Researcher: The target is a nuclear transport factor 2 family protein from an Acidobacteriota bacterium: MDSTVAALYDVISGPAGKRDWDRFRSLFIPGARLIPTGPRPTGEVGSRVLTIEDYVQRAGAAFEKQGFFEREASRRLERFGNIAHIFSTYESRHAKDDAKPFQRGINSIQLMNDGKRWWVVTIFWQGEDEKNPLPAEYLRTRN

The starting antibody Fv, with its heavy (HC) and light (LC) chains each numbered sequentially, is: VH: QVQLQQSGAELVRPGTSVKVSCKASGYTFTNHYIEWIKQRPGQGLEWIGVIDPNSGKANYNEKFRVKATLTADKSSSTAYMQLSSLTSDDSAVYFCARDYLNYWGQGTLVTVSA VL: DIVMTQAAPSVPVTPGESVSISCRSSKSVLFFDGVSYLFWFLQRPGQSPQVLIYRAPNRASGVPDRFSGSGSGTAFTLRISRVEAEDVGVYYCMQQFMHPYTFGSGTRLEIK

Here is the predicted structure of the unmutated complex.
């Protein structure tokens, strides 16, 4: 499970350029969903349900223009048998050595184990903002 | 009640250094970032840089990379900005602010006078 | 560096009227998640700046609904309806997308 989540953050991270999108795809079950959630430009809160290919197209274009490094700052895990849920605190930077992320938030990650490995089923996320500060327990420093 | 309390006004001579403090209260100091902003009288705002109080790592606007040094003391929940080799161009109000500039200190006036 | 341009250095307004303040960035501040990292601040005379709009168009807590932000990417507008005397001050736009973070030059709102 740790290796799957580590690979998820690792594969999207790097300087401006193309990512290993085949490695990215290999982390997910067929039909997995990627669901950004938050205020829309019109002010209401909403979600967009993306396929893996929708994300690859959108993120891929952005990552070729600008460096993007995302790391997990902390997590809370719940597991039962072959399912798991992680509230994973993410921090996003344009350069790995930036002191402050330009954004941070929570990835709600659902995973399943097929008997051989853990697969990502869903990533459902929202960024921190003034009205939605990250709770203190999700900001703990990991060493 | 997040609060950023800055040190008082400074009157200093050219060529010296000054250190401005920003004491944080009402939150966990190491969980948030401190930003520093310069405002010359009657003029706009300039971002100086940011510090992560947890790691002590800082990033600077290149204009200020030699001029300013940002530090933080976890035990006192206080961020500091030191300005070196002062000139009249450094006369300004300096603000500290948290994270996305949603909380601001009251400002510290620095006057560099011969 | 991303240059933030506020073309109008001042805008006179009669109390009760509406006004719009423009801001443009030299590069897009829109990320692929649909968020523009554009902020608006008000600095009243003798005070620290205060956030009005974060990540356009989102109004900060405690800010009256007569303040609204709009725009995306490179062009942004702050609208103030039913202007009050307490709205006097300098309005700054700012990007927090790429280092160094940069402010517009400010637009002074003047009554009369």
């Amino acid at each position: 499970m740790d290796s799957t989540v580590a690979a998820l953050y690792d594969v999207i991270s790097g300087p401006a350029g193309k990512r290993d999108w085949d490695r990215f795809r290999s982390l997910f079950i067929p039909g997995a969903r990627l669901i950004p959630t938050g205020p829309r430009p019109t002010g209401e809160v909403g979600s967009r349900v993306l396929t893996i290919e929708d994300y690859v197209q959108r993120a891929g274009a952005a990552f070729e223009k600008q460096g993007f490094f995302e790391r997990e700052a902390s997590r809370r895990l719940e597991r039962f048998g072959n399912i798991a849920h992680i509230f994973s605190t993410y921090e996003s930077r344009h350069a790995k050595d930036d002191a402050k992320p330009f954004q941070r938030g929570i990835n709600s990650i659902q995973l399943m184990n097929d008997g051989k490995r853990w697969w990502v089923v869903t990533i459902f996320w929202q960024g921190e903002d003034e009205k939605n500060p990250l709770p203190a327990e999700y900001l703990r420093t990991r060493n | 009640q997040v609060q950023l309390q800055q040190s008082g006004a400074e009157l200093v001579r050219p060529g010296t250094s000054v250190k401005v403090s920003c004491k944080a209260s009402g939150y966990t100091f190491t969980n948030h970032y401190i930003e520093w902003i310069k405002q010359r009288p009657g003029q706009g705002l300039e971002w100086i840089g940011v510090i992560d109080p947890n790691s002590g790592k800082a990033n600077y606007n290149e204009k200020f990379r030699v001029k300013a040094t940002l530090t933080a003391d976890k035990s006192s929940s206080t961020a500091y900005m030191q300005l070196s080799s002062l000139t009249s161009d450094d006369s300004a109000v300096y603000f500290c602010a948290r994270d996305y500039l949603n909380y601001w200190g009251q400002g510290t006036l620095v006057t560099v006078s011969a | 560096d991303i240059v933030m341009t506020q073309a109008a250095p001042s805008v006179p307004v009669t109390p009760g009227e509406s006004v719009s303040i423009s801001c443009r960035s030299s590069k897009s501040v829109l990320f692929f998640d649909g968020v523009s990292y554009l902020f608006w601040f008000l600095q009243r005379p003798g005070q620290s700046p205060q956030v009005l709009i974060y990540r356009a168009p989102n109004r900060a807590s405690g800010v009256p609904d007569r303040f609204s932000g709009s725009g995306s990417g490179t062009a942004f507008t702050l609208r103030i309806s039913r202007v009050e005397a307490e709205d006097v001050g300098v309005y700054y736009c700012m990007q927090q997308f790429m280092h160094p973070y940069t402010f517009g030059s400010g637009t002074r709102l003047e009554i009369k």

Modeller: All structures and outcomes here are computed, not measured.

Researcher: The first design swaps D to K at HC position 52, F to L at LC 31 and D to G at LC 33. The aspartates graze target A99 and Q103, while F31 rests against target F68, F102 and Q103. Is predicted binding better, worse or the same?

Modeller: Far worse. No reliable pose emerges, so contacts can't identify the cause. The starting design remains the current lead.

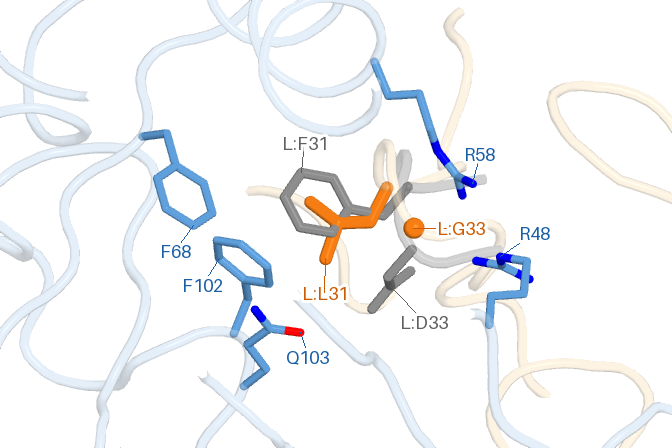
F to L at LC 31 and D to G at LC 33 near target F68, F102 and Q103, with old side chains gray, new ones orange and target residues blue. The close-ups each come from a single predicted structure, whose polar contacts are dashed; a bond that most other predictions lack is treated as absent in the text.

Researcher: Next come N to I at HC 31 and S to W at LC 61. N31 touches target L139, and the two backbones hydrogen-bond to target R104 and E130, respectively. Tighter or looser?

Modeller: Tighter, as predicted, making this the current lead. I31 keeps the backbone bond and covers target A136 as well as L139, while W61 only brushes target E130 and K131. Isoleucine plausibly suits that nonpolar helical patch, though either swap could contribute.

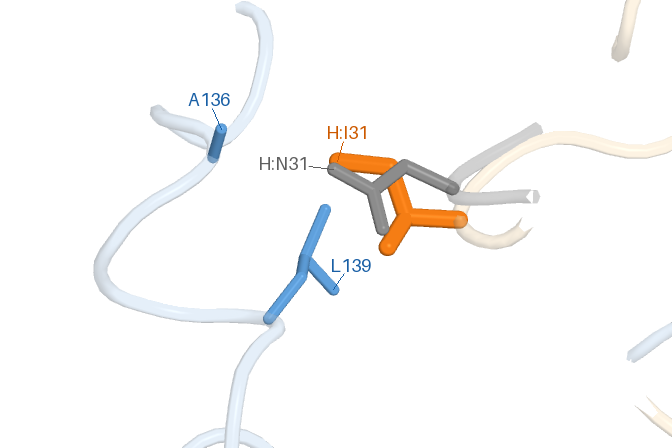
N to I at HC 31, beside target A136 and L139.

Researcher: Now take N to F at LC 58 and Y to M at LC 101. N58 skims target P39, and Y101 skims target K100, P101 and F102. How does this rank against the current lead?

Modeller: It appears stronger, and both swaps carry forward. F58 lies across target P39, R40 and P41, where prolines probably favor a nonpolar ring. M101 makes no lasting contact, and LC Q96 replaces HC D99 in hydrogen-bonding to target K100.

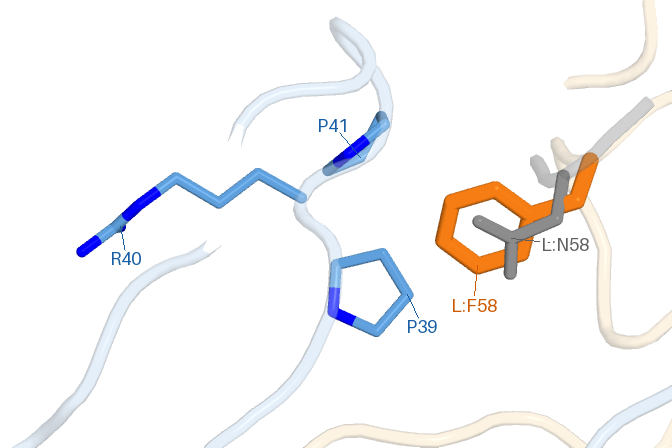
N to F at LC 58, with target P39, R40 and P41.

Researcher: What about T to G at HC 28 and P to Y at LC 57? T28 hydrogen-bonds to target R140, and P57 meets target P41. Does the association weaken or strengthen?

Modeller: Neither, in the prediction, so the current lead stays. G28 loses the bond and Y57 still meets P41, suggesting tolerant positions, unless the effects cancel.

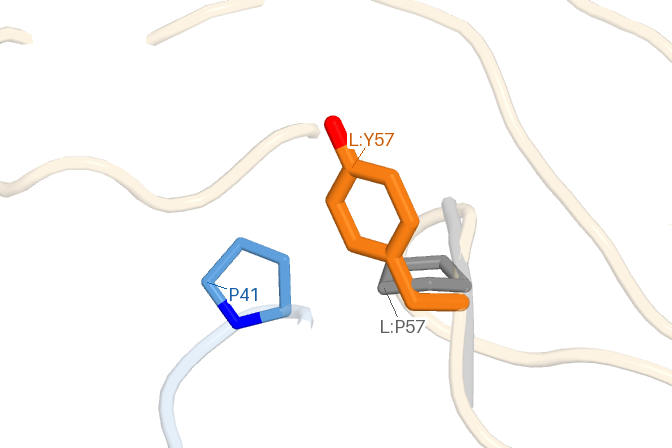
P to Y at LC 57, next to target P41.

Researcher: Consider E to Y at HC 35, F to M at LC 31 and Q to W at LC 96. E35 salt-bridges target K100, Q96 hydrogen-bonds to it, and F31 meets target F68, F102 and Q103. Is binding worse?

Modeller: Yes, it is predicted to be far worse, with no dependable pose. Replacing two polar partners of the lysine with bulky rings may be costly, but F31 changes too.

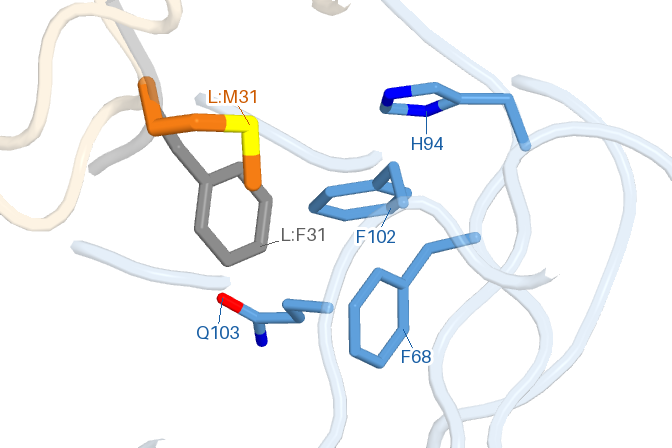
F to M at LC 31, overlaid on the earlier design's pose, with target F68, H94, F102 and Q103.

Researcher: Then N to L at HC 59 and W back to S at LC 61. N59 touches target D98 and hydrogen-bonds to the backbone of target D97 and A99; W61 leans on target K131. Better, worse or the same?

Modeller: Far worse, as modelled. Both new residues make only glancing contact. Leucine's side chain cannot hydrogen-bond to that loop, a likely cost, though losing tryptophan may also matter.

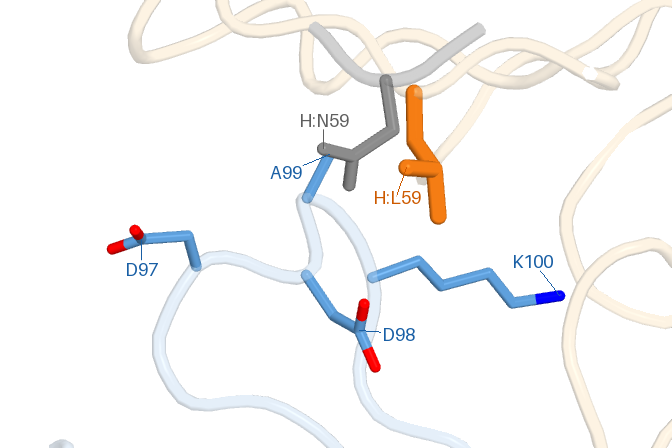
N to L at HC 59, by target D97, D98, A99 and K100.

Researcher: Another design has N to K at HC 54, F to W at LC 97 and H to F at LC 99. N54 has no stable contact, F97 touches target H94 and F102, and H99 touches target D98. Tighter or looser?

Modeller: Predicted tighter, so it becomes the current lead. K54 stays free, both rings keep the same partners, and W97 retains a backbone bond to H94. The contacts don't explain the gain.

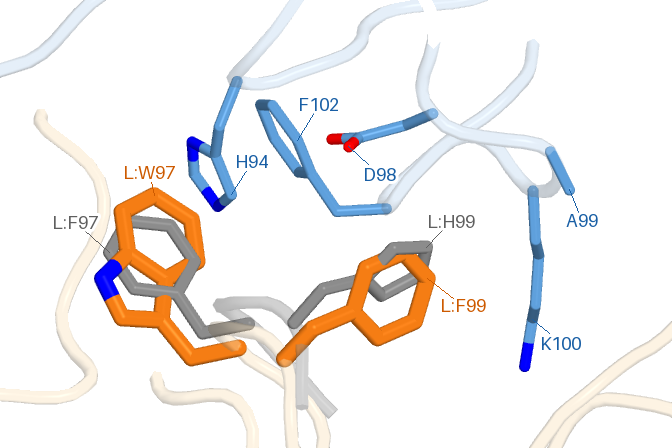
F to W at LC 97 and H to F at LC 99, near target H94, D98 and F102.

Researcher: How do I to R at HC 31 and A to S at LC 60 rank? I31 covers target A136 and L139, and A60 grazes target K131.

Modeller: The current lead is predicted to bind more strongly. S60 hydrogen-bonds to target E130, but R31 leaves A136 and approaches target R140, whose bond to HC T28 disappears. Repulsion between the arginines is plausible.

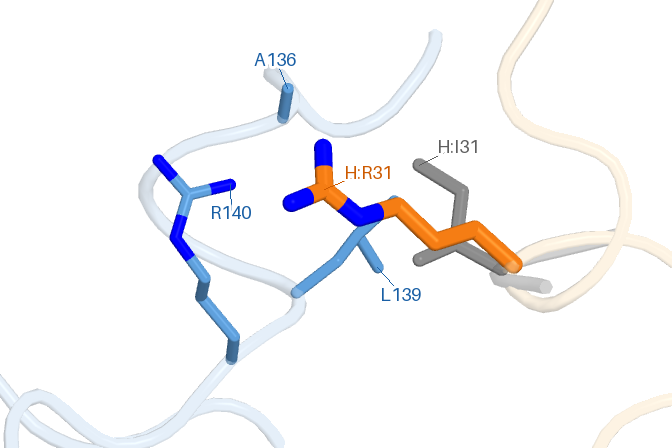
I to R at HC 31, with target A136, L139 and R140.

Researcher: Take N to T at HC 102, A to P at LC 60 and M to E at LC 98. The old residues touch target E130, K131 (lightly), and Q66 with H94, respectively. Weaker or stronger?

Modeller: Weaker, by prediction. E98 hydrogen-bonds to Q66 but leaves H94, and P60 meets E130 as T102 slips away. Packing elsewhere on target D129 to K131 thins, perhaps outweighing the new contacts.

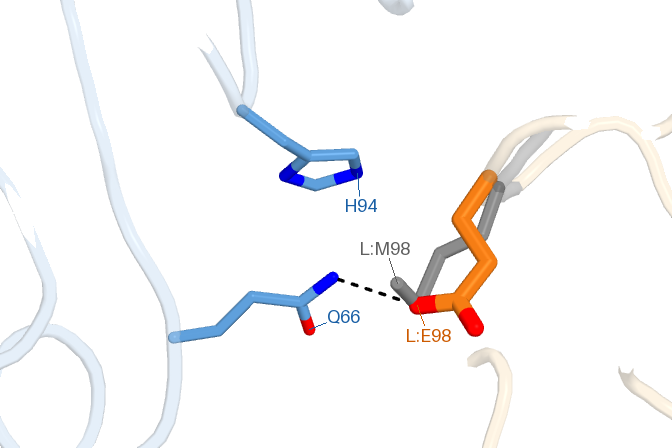
M to E at LC 98, beside target Q66 and H94.

Researcher: Next are N to S at HC 59, F to L at LC 31 and F to W at LC 99. N59 bonds to target A99's backbone, F31 spans target F68, F102 and Q103, and F99 touches target D98. Is this worse?

Modeller: Yes, computed binding is worse. S59 keeps the bond and W99 adds target K100, but L31 reaches only F102. That aromatic patch probably prefers a ring.

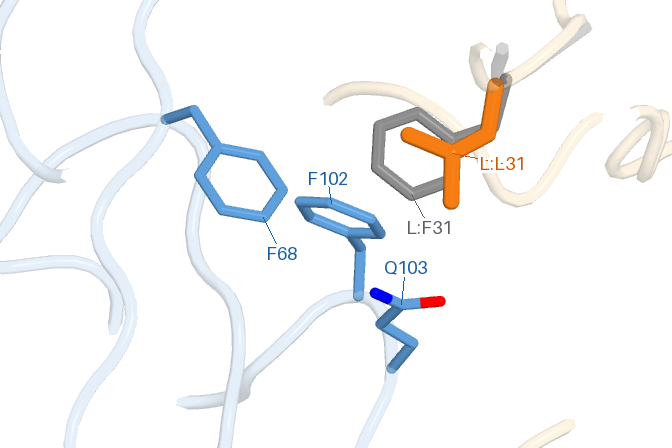
F to L at LC 31, with target F68, F102 and Q103.

Researcher: And Y to S at LC 37 with F to R at LC 99? Y37 touches target F102 and hydrogen-bonds to target Q103; F99 sits against target D98. Better, worse or the same?

Modeller: Predicted worse. R99 salt-bridges D98, but S37 loses both contacts, and LC R55 loses its bridge to target E130. Serine is likely too short to stand in for tyrosine.

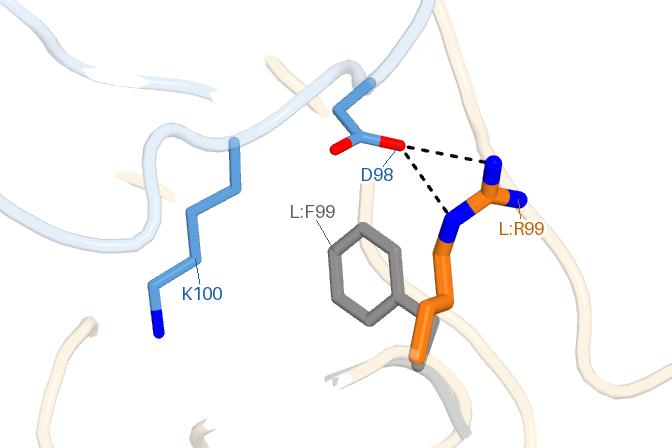
F to R at LC 99, near target D98 and K100.

Researcher: Now D to E at HC 99 and F to L at LC 58. D99 brushes target K100 and R104, while F58 covers target P39 to P41. Tighter or looser?

Modeller: Looser, as modelled. E99 salt-bridges R104 but nears target E128, which may repel it. L58 keeps only P39, another possible cost.

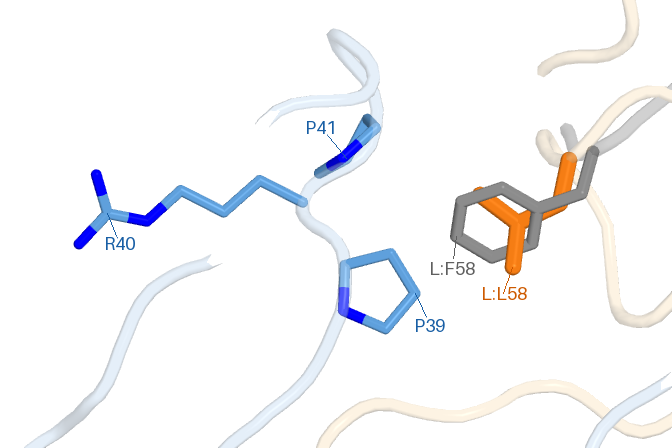
F to L at LC 58, by target P39, R40 and P41.

Researcher: Rank N to R at HC 102 with P to A at LC 57. The old residues contact target E130 and P41, respectively.

Modeller: It looks equivalent to the current lead in the prediction. A57 still touches P41. R102 bonds to E130's backbone, but LC R55 loses its bridge to E130, possibly an even trade.

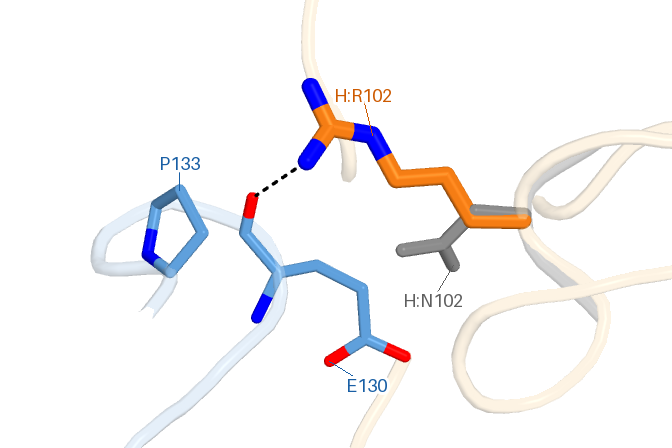
N to R at HC 102, with target E130 and P133.

Researcher: Do Y to F at LC 54 and F to I at LC 58 weaken or strengthen binding? Y54 lies along target D129 to K131, and F58 along target P39 to P41.

Modeller: Neither, by prediction. F54 drops K131 and I58 keeps only P39, while HC D99 gains a bridge to target R104. So the ring at 58 seems dispensable, and the earlier leucine design may suffer more from HC E99.

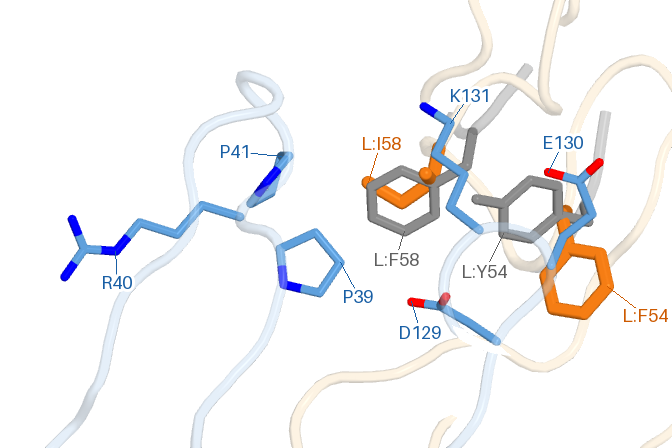
Y to F at LC 54 and F to I at LC 58, with target P39 to P41 and D129 to K131.

Researcher: Which design is best overall?

Modeller: The current lead, predicted to bind far better than the start. It carries HC I31 and K54 with LC F58, W61, W97, F99 and M101: VH: QVQLQQSGAELVRPGTSVKVSCKASGYTFTIHYIEWIKQRPGQGLEWIGVIDPKSGKANYNEKFRVKATLTADKSSSTAYMQLSSLTSDDSAVYFCARDYLNYWGQGTLVTVSA VL: DIVMTQAAPSVPVTPGESVSISCRSSKSVLFFDGVSYLFWFLQRPGQSPQVLIYRAPFRAWGVPDRFSGSGSGTAFTLRISRVEAEDVGVYYCMQQWMFPMTFGSGTRLEIK

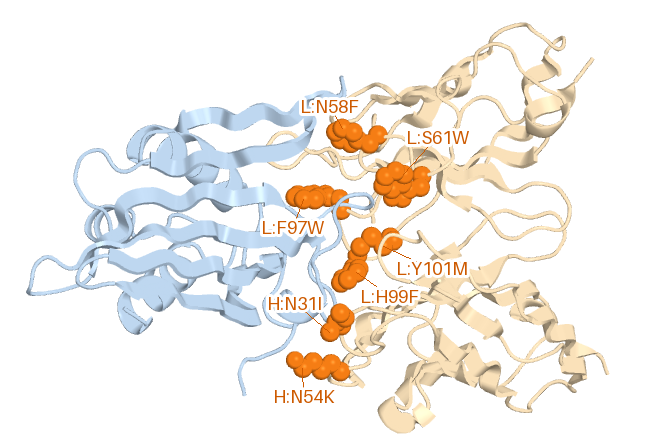
The final complex, with the target pale blue, the binder pale orange and side chains that differ from the start as orange spheres.

Researcher: What does this target want from a binder?

Modeller: The predictions favor aromatics at LC 31, 37 and 97 around target F102, and nonpolar side chains at HC 31 by target A136 and L139 and at LC 58 by target P39. They also favor keeping HC E35 paired with target K100 and a hydrogen-bond donor at HC 59. LC F32, never varied, covers the target helix from Y55 to F63, while LC 57 seems permissive.

They disfavor shrinking LC F31 or Y37, crowding target K100's polar partners out with rings, and placing like charges near target R140 or E128. Because the swaps come in groups, each of these preferences is an inference.